# Recognition of a PIN Domain Protein by a Minibinder

The target was a PIN domain-containing protein from Microbacteriaceae.

Target sequence: MGFRAFIDAQILVEARPRDVLLTLAEAGMFEPLWSPLVLEEMARHLPSAMTEDRRSHLVEQMNTAFPEASVQWSGLVDIEVRLAVNAKDRHVAAAALHGGADVILTDDNGFFHELRTSGLCDVQKPPEFIAYAIDTDQPRARVALIEMAINRWGADDEHDAELRLKAYFTKRGWNPDGLDATRRPRGSFRW

Starting minibinder: MEVRVRVSESFYPVLEALMPPDSGVDLEEVKRLNRAGQPLSLEQAKAVIDVRKEYLRLQRAAR

The two are predicted to dock like this:
């Protein structure tokens, strides 16, 4: 029973944000959702140096690692969303609703604002969402991110991995406190 | 912003089973508008979407 987040293509284009989010998802902090159109859009915007074979392989890896992530919208309820922002964001909103997303994750300010005003689905930006995801099970999230940094970011050991992760979080404006060893949850209780 | 929701008749039992009784949404009005091909209000559309979301959650739990 997981929290389901539909991830906008823009967020998936950059390798390091993708690594962080999918590592958290694989560790069970949330369930990712996307559509074939989102992955096609991601692939179109990957760095120009990346070959078509590498782009296809990335998409295959994502779908293999998260076989339940791809939204299918054949069904008994048909949902169409028309936004004031440009037409490319329509498919994201519709797919997220068809997939039963709990939140849409996006960095696009116009899309974010329009969705938030509508009340159709919760919407978050990466800094807030990543903090939330880590806070779900901070010790497990931290271990997964450390291992990812060793395997994918070239970190030498846990200490080096933590330093690299904190530096990157700080650079992006993401709260690095959730990366601390032996950290207690903060602000997990509300009335 | 504009939302259109069309509902298959075969989903009506799900709406009846899962729509919260205190939602403020009149299911017979929703069915009437849907059968007539008329748009649901935003409140009505959101209620249907929320029921569908719960239905999907229950289907995943049963797998």
């Amino acid at each position: 029973m997981g929290f389901r987040a539909f991830i906008d293509a823009q967020i998936l284009v950059e390798a390091r944000p993708r690594d962080v989010l999918l590592t958290l998802a694989e560790a069970g902090m949330f369930e990712p959702l996307w559509s074939p159109l989102v992955l096609e859009e991601m692939a179109r915007h990957l760095p120009s140096a990346m070959t078509e074979d590498r782009r296809s392989h990335l998409v295959e890896q994502m779908n293999t690692a998260f076989p339940e992530a791809s939204v299918q919208w054949s069904g008994l309820v048909d949902i169409e969303v028309r936004l004031a922002v440009n037409a490319k964001d329509r498919h994201v909103a519709a797919a997220a609703l068809h997939g039963g997303a709990d939140v849409i994750l996006t960095d696009d300010n116009g899309f974010f604002h329009e969705l938030r005003t509508s009340g159709l689905c919760d919407v978050q930006k990466p800094p807030e969402f990543i903090a939330y995801a880590i806070d779900t099970d901070q010790p497990r999230a931290r271990v997964a991110l450390i291992e990812m940094a060793i395997n994918r970011w070239g970190a030498d050991d846990e200490h080096d991995a933590e330093l690299r992760l904190k530096a990157y979080f700080t650079k992006r404006g993401w709260n690095p406190d959730g990366l601390d060893a032996t950290r207690r949850p903060r602000g997990s209780f509300r009335w | 912003m504009e939302v259109r929701v069309r509902v298959s008749e075969s989903f009506y039992p799900v709406l009846e089973a899962l729509m919260p009784p205190d939602s403020g949404v009149d299911l017979e009005e929703v069915k009437r508008l849907n059968r007539a091909g008329q748009p649901l209000s935003l409140e009505q559309a959101k209620a249907v979407i929320d029921v569908r979301k719960e239905y999907l959650r229950l289907q995943r739990a049963a797998r």

All structures and changes in binding described here were computed predictions, not laboratory measurements.

## The third helix and the paired strand

Step 1 changed binder Ile49 to Phe. The isoleucine, in the third helix, rested against target Ile79 and Leu97. The variant was predicted to bind less strongly, so the starting design remained the baseline. It could not be placed reliably on the target, which suggested that an aromatic ring was too bulky for this hydrophobic site.

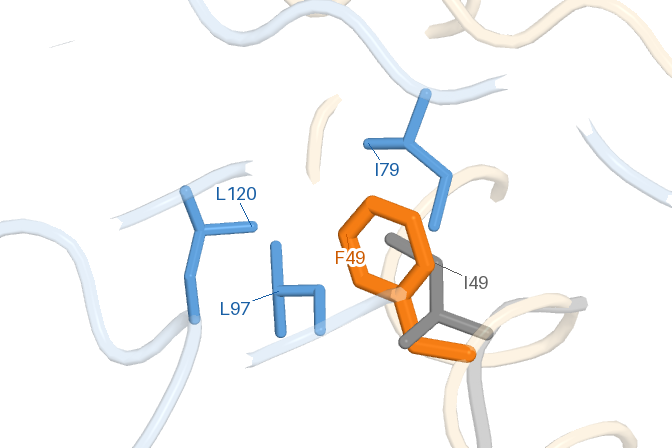
Binder Ile49 to Phe, with the old side chain in gray, the new one in orange, and target Ile79, Leu97 and Leu120 in blue. Each close-up shows one of several predicted models, with close polar atoms joined by dashes; some don't hold up in repeat predictions, and the text doesn't count them.

Step 2 combined Arg4 to Leu with Val5 to Arg in the binder's strand. Arg4 paired through its backbone with target Glu80, while Val5 only grazed target Val77 and Asp78. Applied to the baseline, the mutations yielded what was modelled as a far looser binder, and they were dropped. No dependable binding arrangement emerged. Forcing a long, charged side chain toward nonpolar surface at position 5 was a plausible cause, although neither mutation was tested alone.

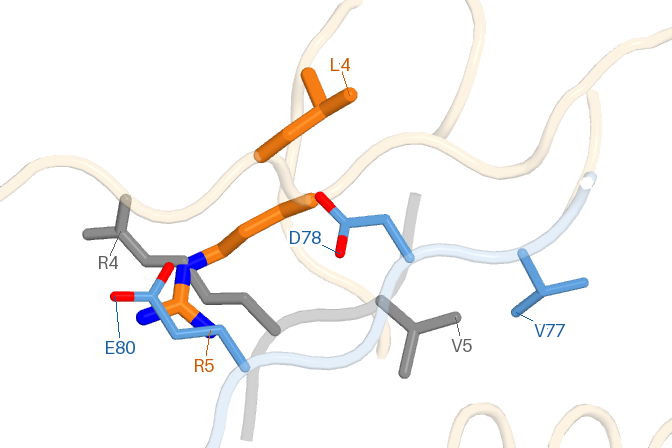
Binder Val5 to Arg and Arg4 to Leu, overlaid on the baseline's pose beside target Val77, Asp78 and Glu80.

Step 3 changed binder Glu2 to Tyr and Arg57 to Lys. Glu2 was hydrogen-bonded to target Arg82, backbone to backbone, and Arg57, in the third helix, had no lasting partner. The predicted consequence was preserved binding, and the baseline stood. Tyr2 kept the pairing and leaned against target Arg82, while Lys57 formed a salt bridge with target Asp102. Such additions may have been worth little where water could compete for them.

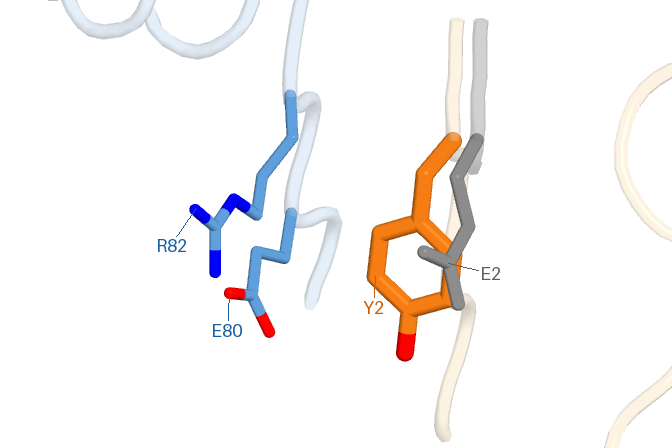
Binder Glu2 to Tyr, with target Glu80 and Arg82.

## Target residues 97 to 100 and the neighboring strand

Step 4 changed binder Ser23 to Ala and Leu56 to Gln. Ser23 lay in a loop outside the interface, and Leu56, in the third helix, brushed target His98, Gly99 and Gly100. Under these mutations, predicted affinity went up, and both entered the baseline. Ala23 stayed clear of the target, whereas Gln56 hydrogen-bonded to the backbone of target His98 and Gly100. An amide probably suited the polar backbone at the end of this target helix, though the paired change left the credit uncertain.

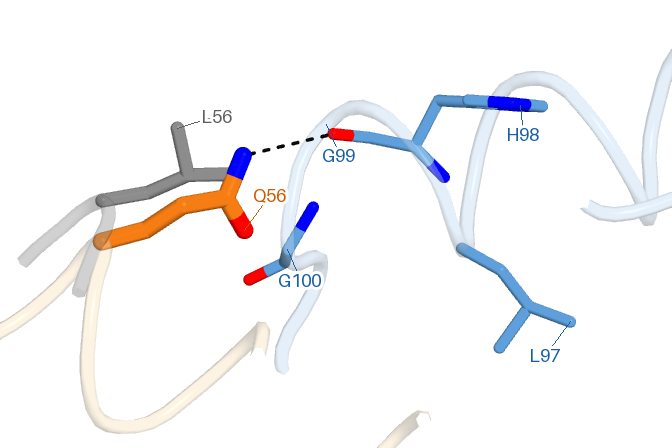
Binder Leu56 to Gln, with target Leu97, His98, Gly99 and Gly100.

Step 5 changed binder Val3 to Phe, at a strand position that lay against target Leu120. The variant was predicted to bind much less strongly and was set aside. The ring reached target Ile79, Val81, Leu97, Ser118 and Leu120, and binder Met1 newly touched target Ala93. However, hydrogen bonds were lost between binder Met1 and target Glu114 and between binder Gln56 and target Gly100, and binder Arg60 parted from target Met1. The ring seemed to act as a wedge, gaining neighbors at the expense of the wider fit.

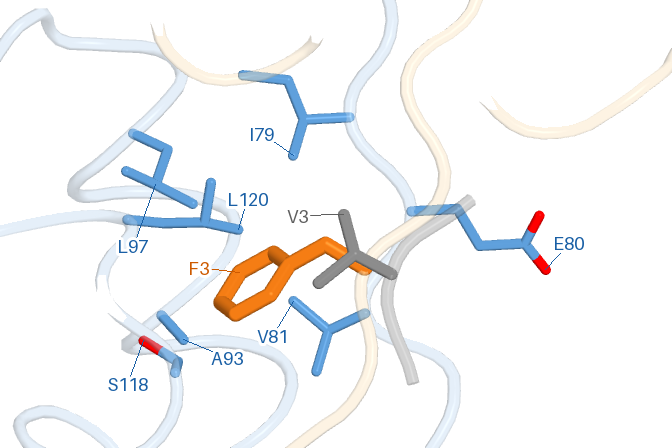
Binder Val3 to Phe, among target residues including Ile79, Val81, Leu97, Ser118 and Leu120.

Step 6 paired Val3 to Leu with Val7 to Arg in the same binder strand. Val3 contacted target Leu120, and Val7 just reached target Leu76. These mutations yielded a binder expected to be far looser, and neither was kept. The complex had no trustworthy geometry. Crowding at position 3 would have been consistent with the phenylalanine result, but a charge beside target Leu76 could equally have been responsible.

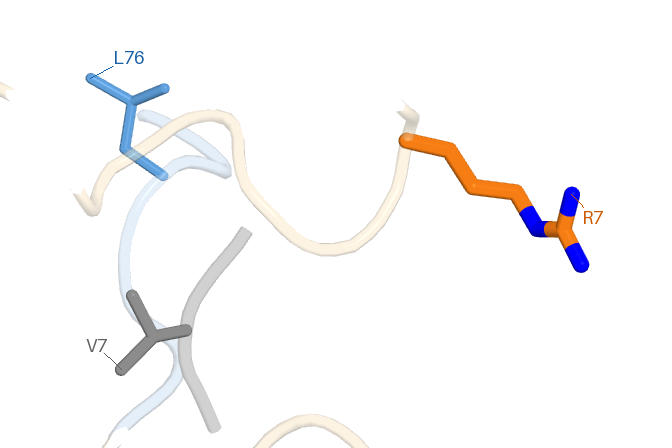
Binder Val7 to Arg, overlaid on the baseline's pose near target Leu76.

Step 7 changed binder Arg52 to Asn in the third helix. The arginine lay against target Val77 and His98 and hydrogen-bonded to target Ser74 and the backbone of Leu97 and His98. The computed consequence was strengthened binding, and Asn52 joined the baseline. It retained the Val77 contact and the bonds to the target backbone. Binder Val5, Val7 and Tyr55 now settled against target Ile79, Val77 and Leu76, respectively. In exchange, binder Lys46 left target Gly119, binder Ile49 left target Ile79, and binder Gln56 lost its bond to target His98. The shorter side chain apparently did the same polar work while letting nearby hydrophobic surfaces close together.

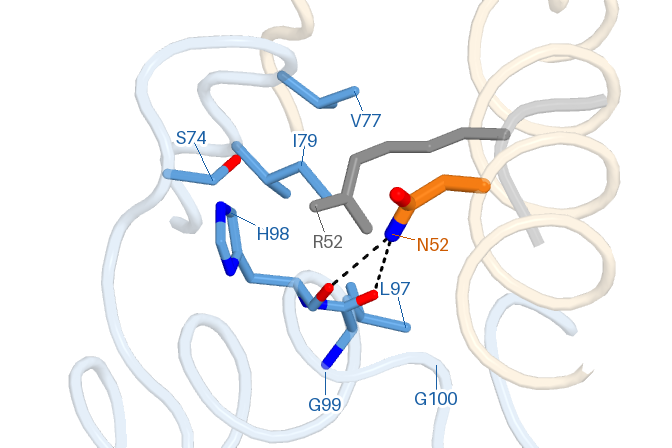
Binder Arg52 to Asn, with target residues including Ser74, Val77, Leu97 and His98.

## The strand ends and the periphery

Step 8 changed binder Glu2 to Asp and Arg63 to Lys. Glu2 paired with the backbone of target Arg82, and the terminal Arg63 formed a salt bridge with target Glu68. Under these mutations, modelled affinity held steady, and the baseline was unchanged. Asp2 preserved the pairing, but Lys63 found no regular partner, suggesting that the terminal salt bridge was dispensable.

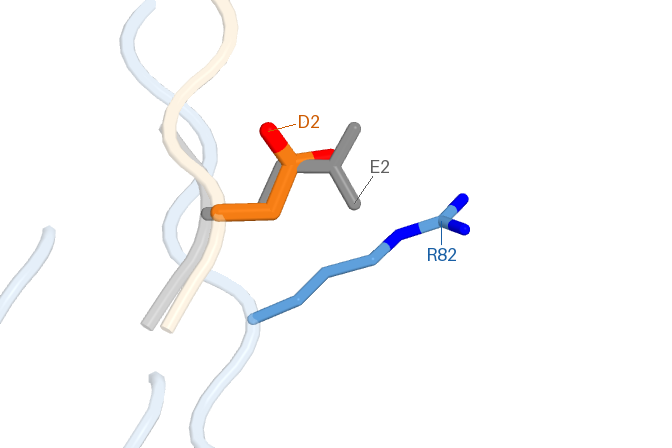
Binder Glu2 to Asp, beside target Arg82.

Step 9 changed binder Ser8 to Ala, just past the strand, where the serine's backbone bonded to that of target Leu76. The variant was predicted to bind about as strongly and was not adopted. Ala8 maintained the bond and added contact with the leucine. The serine hydroxyl thus appeared unnecessary.

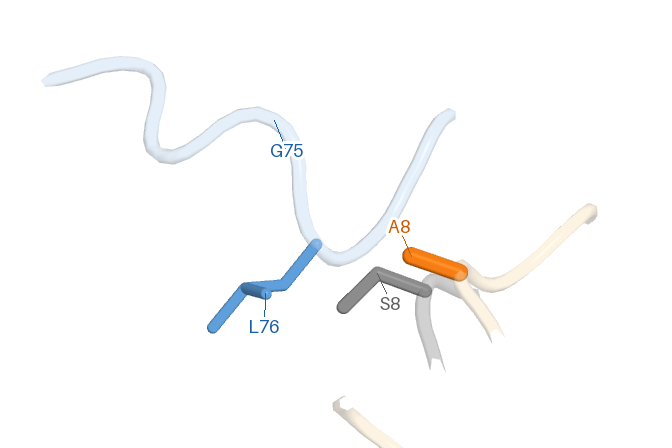
Binder Ser8 to Ala, with target Gly75 and Leu76.

Step 10 returned binder Ala23 to Ser and changed Glu43 to Arg in the third helix. Neither residue had engaged the target consistently. The mutations yielded a binder predicted to be equivalent to the baseline, which was retained. Both new residues also stayed out of the interface. The tolerated reversal at position 23 pointed, indirectly, to Gln56 as the likelier source of the gain in step 4.

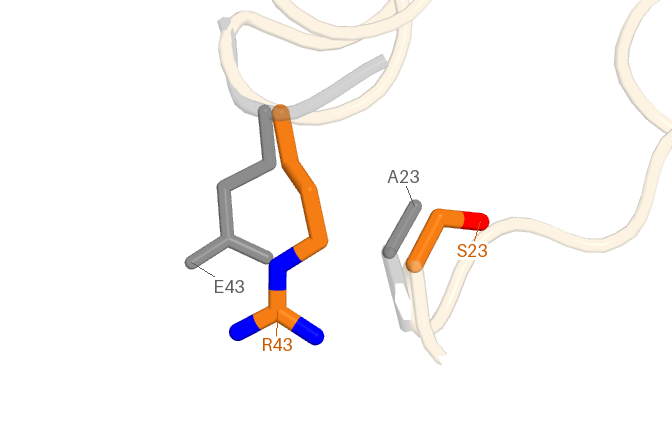
Binder Ala23 to Ser and Glu43 to Arg, with no target residue near enough to be drawn.

## The surface around target Val77 and Ile79

Step 11 changed binder Lys46 to Arg and Asn52 to Gln. Lys46 lay along target Leu120, while Asn52 touched target Val77 and bonded to the backbone of Leu97 and His98. The expected consequence was preserved binding, and neither mutation was carried forward. Both replacements kept those interactions. The contacts that binder Val5, Val7 and Tyr55 had gained in step 7 disappeared, but binder Leu42 met target Leu120, and binder Ile49 and Gln56 regained target Ile79 and His98, respectively. The interface seemed to allow alternative seatings of similar quality.

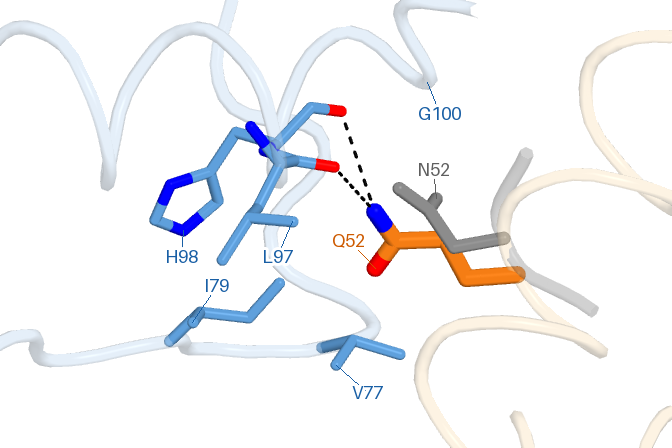
Binder Asn52 to Gln, with target Val77, Ile79, Leu97, His98 and Gly100.

Step 12 changed binder Val5 to Ala and Ser10 to Met. Val5 rested on target Ile79, and Ser10, in the first helix, skimmed target Leu76. Under these mutations, predicted affinity went down, and they were discarded. Ala5 lost Ile79 and only grazed target Asp78, while Met10 remained as marginal as the serine. Binder Ile49 recovered its contact with target Ile79, but this apparently could not replace the valine's hydrophobic bulk. An effect of Met10 was not excluded.

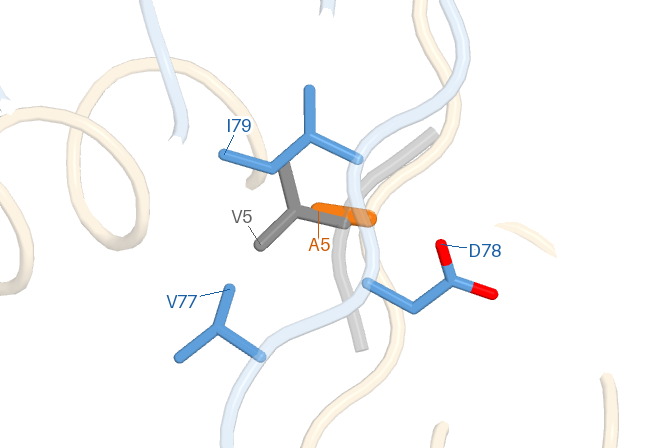
Binder Val5 to Ala, with target Val77, Asp78 and Ile79.

Step 13 changed binder Arg4 to Ser, where the strand paired with target Glu80. The variant was expected to bind as strongly, and the baseline stayed in place. The backbone hydrogen bond survived, as it needed no particular side chain. This tolerance made Val5 to Arg the stronger suspect in step 2.

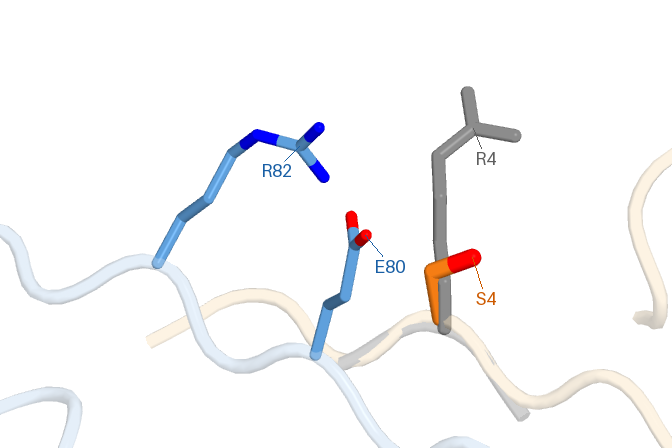
Binder Arg4 to Ser, with target Glu80 and Arg82.

## The flanks of the helical contact

Step 14 changed binder Leu33 to Lys and returned Gln56 to Leu. Leu33, in the second helix, made no persistent target contact, and Gln56 by then lay against target Gly99 and Gly100. The mutations yielded a binder modelled as equivalent to the baseline, and were not kept. Lys33 stayed off the target, Leu56 touched target Gly99, and binder Asn52 lost its bond to target Leu97. Any advantage of glutamine probably depended on context, since its earlier hydrogen bonds were already absent from the Asn52 baseline.

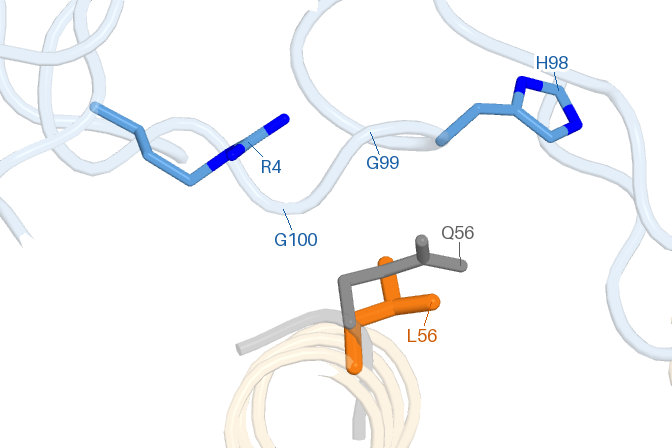
Binder Gln56 to Leu, with target Arg4, His98, Gly99 and Gly100.

Step 15 changed Leu42 to Phe and Arg57 to Phe, toward opposite ends of the binder's third helix. Leu42 scarcely reached target Leu120, and Arg57 now rested against target Met1 and Arg4. The predicted consequence was strengthened binding, and both mutations were adopted. Phe42 made fuller contact with Leu120, while Phe57 kept the arginine's partners. One ring may have filled a gap and the other relieved charge repulsion near target Arg4, but their contributions were not separated.

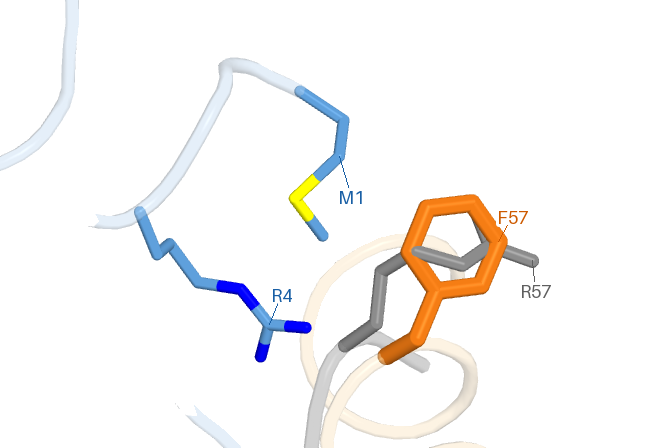
Binder Arg57 to Phe, with target Met1 and Arg4.

## The interface as a whole

The best design carried Ser23 to Ala, Leu42 to Phe, Arg52 to Asn, Leu56 to Gln and Arg57 to Phe. It was predicted to bind far more strongly than the starting minibinder, through a confidently modelled interface.

Final minibinder: MEVRVRVSESFYPVLEALMPPDAGVDLEEVKRLNRAGQPLSFEQAKAVIDVNKEYQFLQRAAR

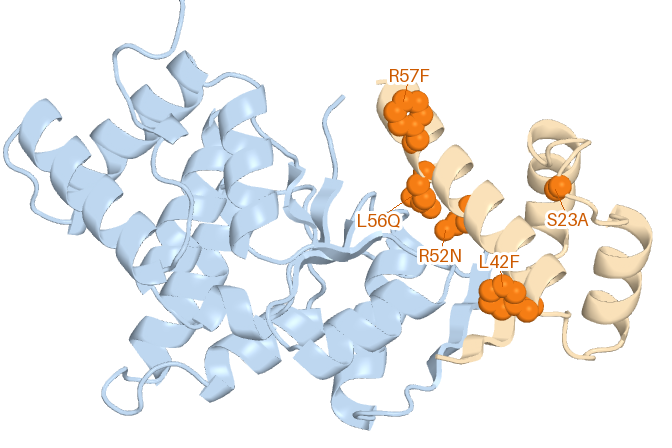
The final complex, with the target in pale blue, the binder in pale orange, and side chains that differ from the start as orange spheres.

The predictions favored a binder whose backbone at positions 2, 4, 6 and 8 paired with target Arg82, Glu80, Asp78 and Leu76. Side chains could vary at 2, 4 and 8, whereas valine was never bettered at the intervening positions 3, 5 and 7. Binder Met1, Phe11, Ile49 and Tyr55 completed the hydrophobic cover from target Leu76 to Leu120.

Along the binder's third helix, the predictions favored an amide at 52 facing the backbone of target Leu97 and His98, and phenylalanines at 42 and 57 as a pair. Position 56 ultimately accepted glutamine or leucine, and Lys53, never varied, formed a salt bridge with target Asp102. The changes to avoid were extra bulk at binder positions 3 and 49 and, on the less certain evidence of paired mutations, arginine at 5 or 7 and alanine at 5.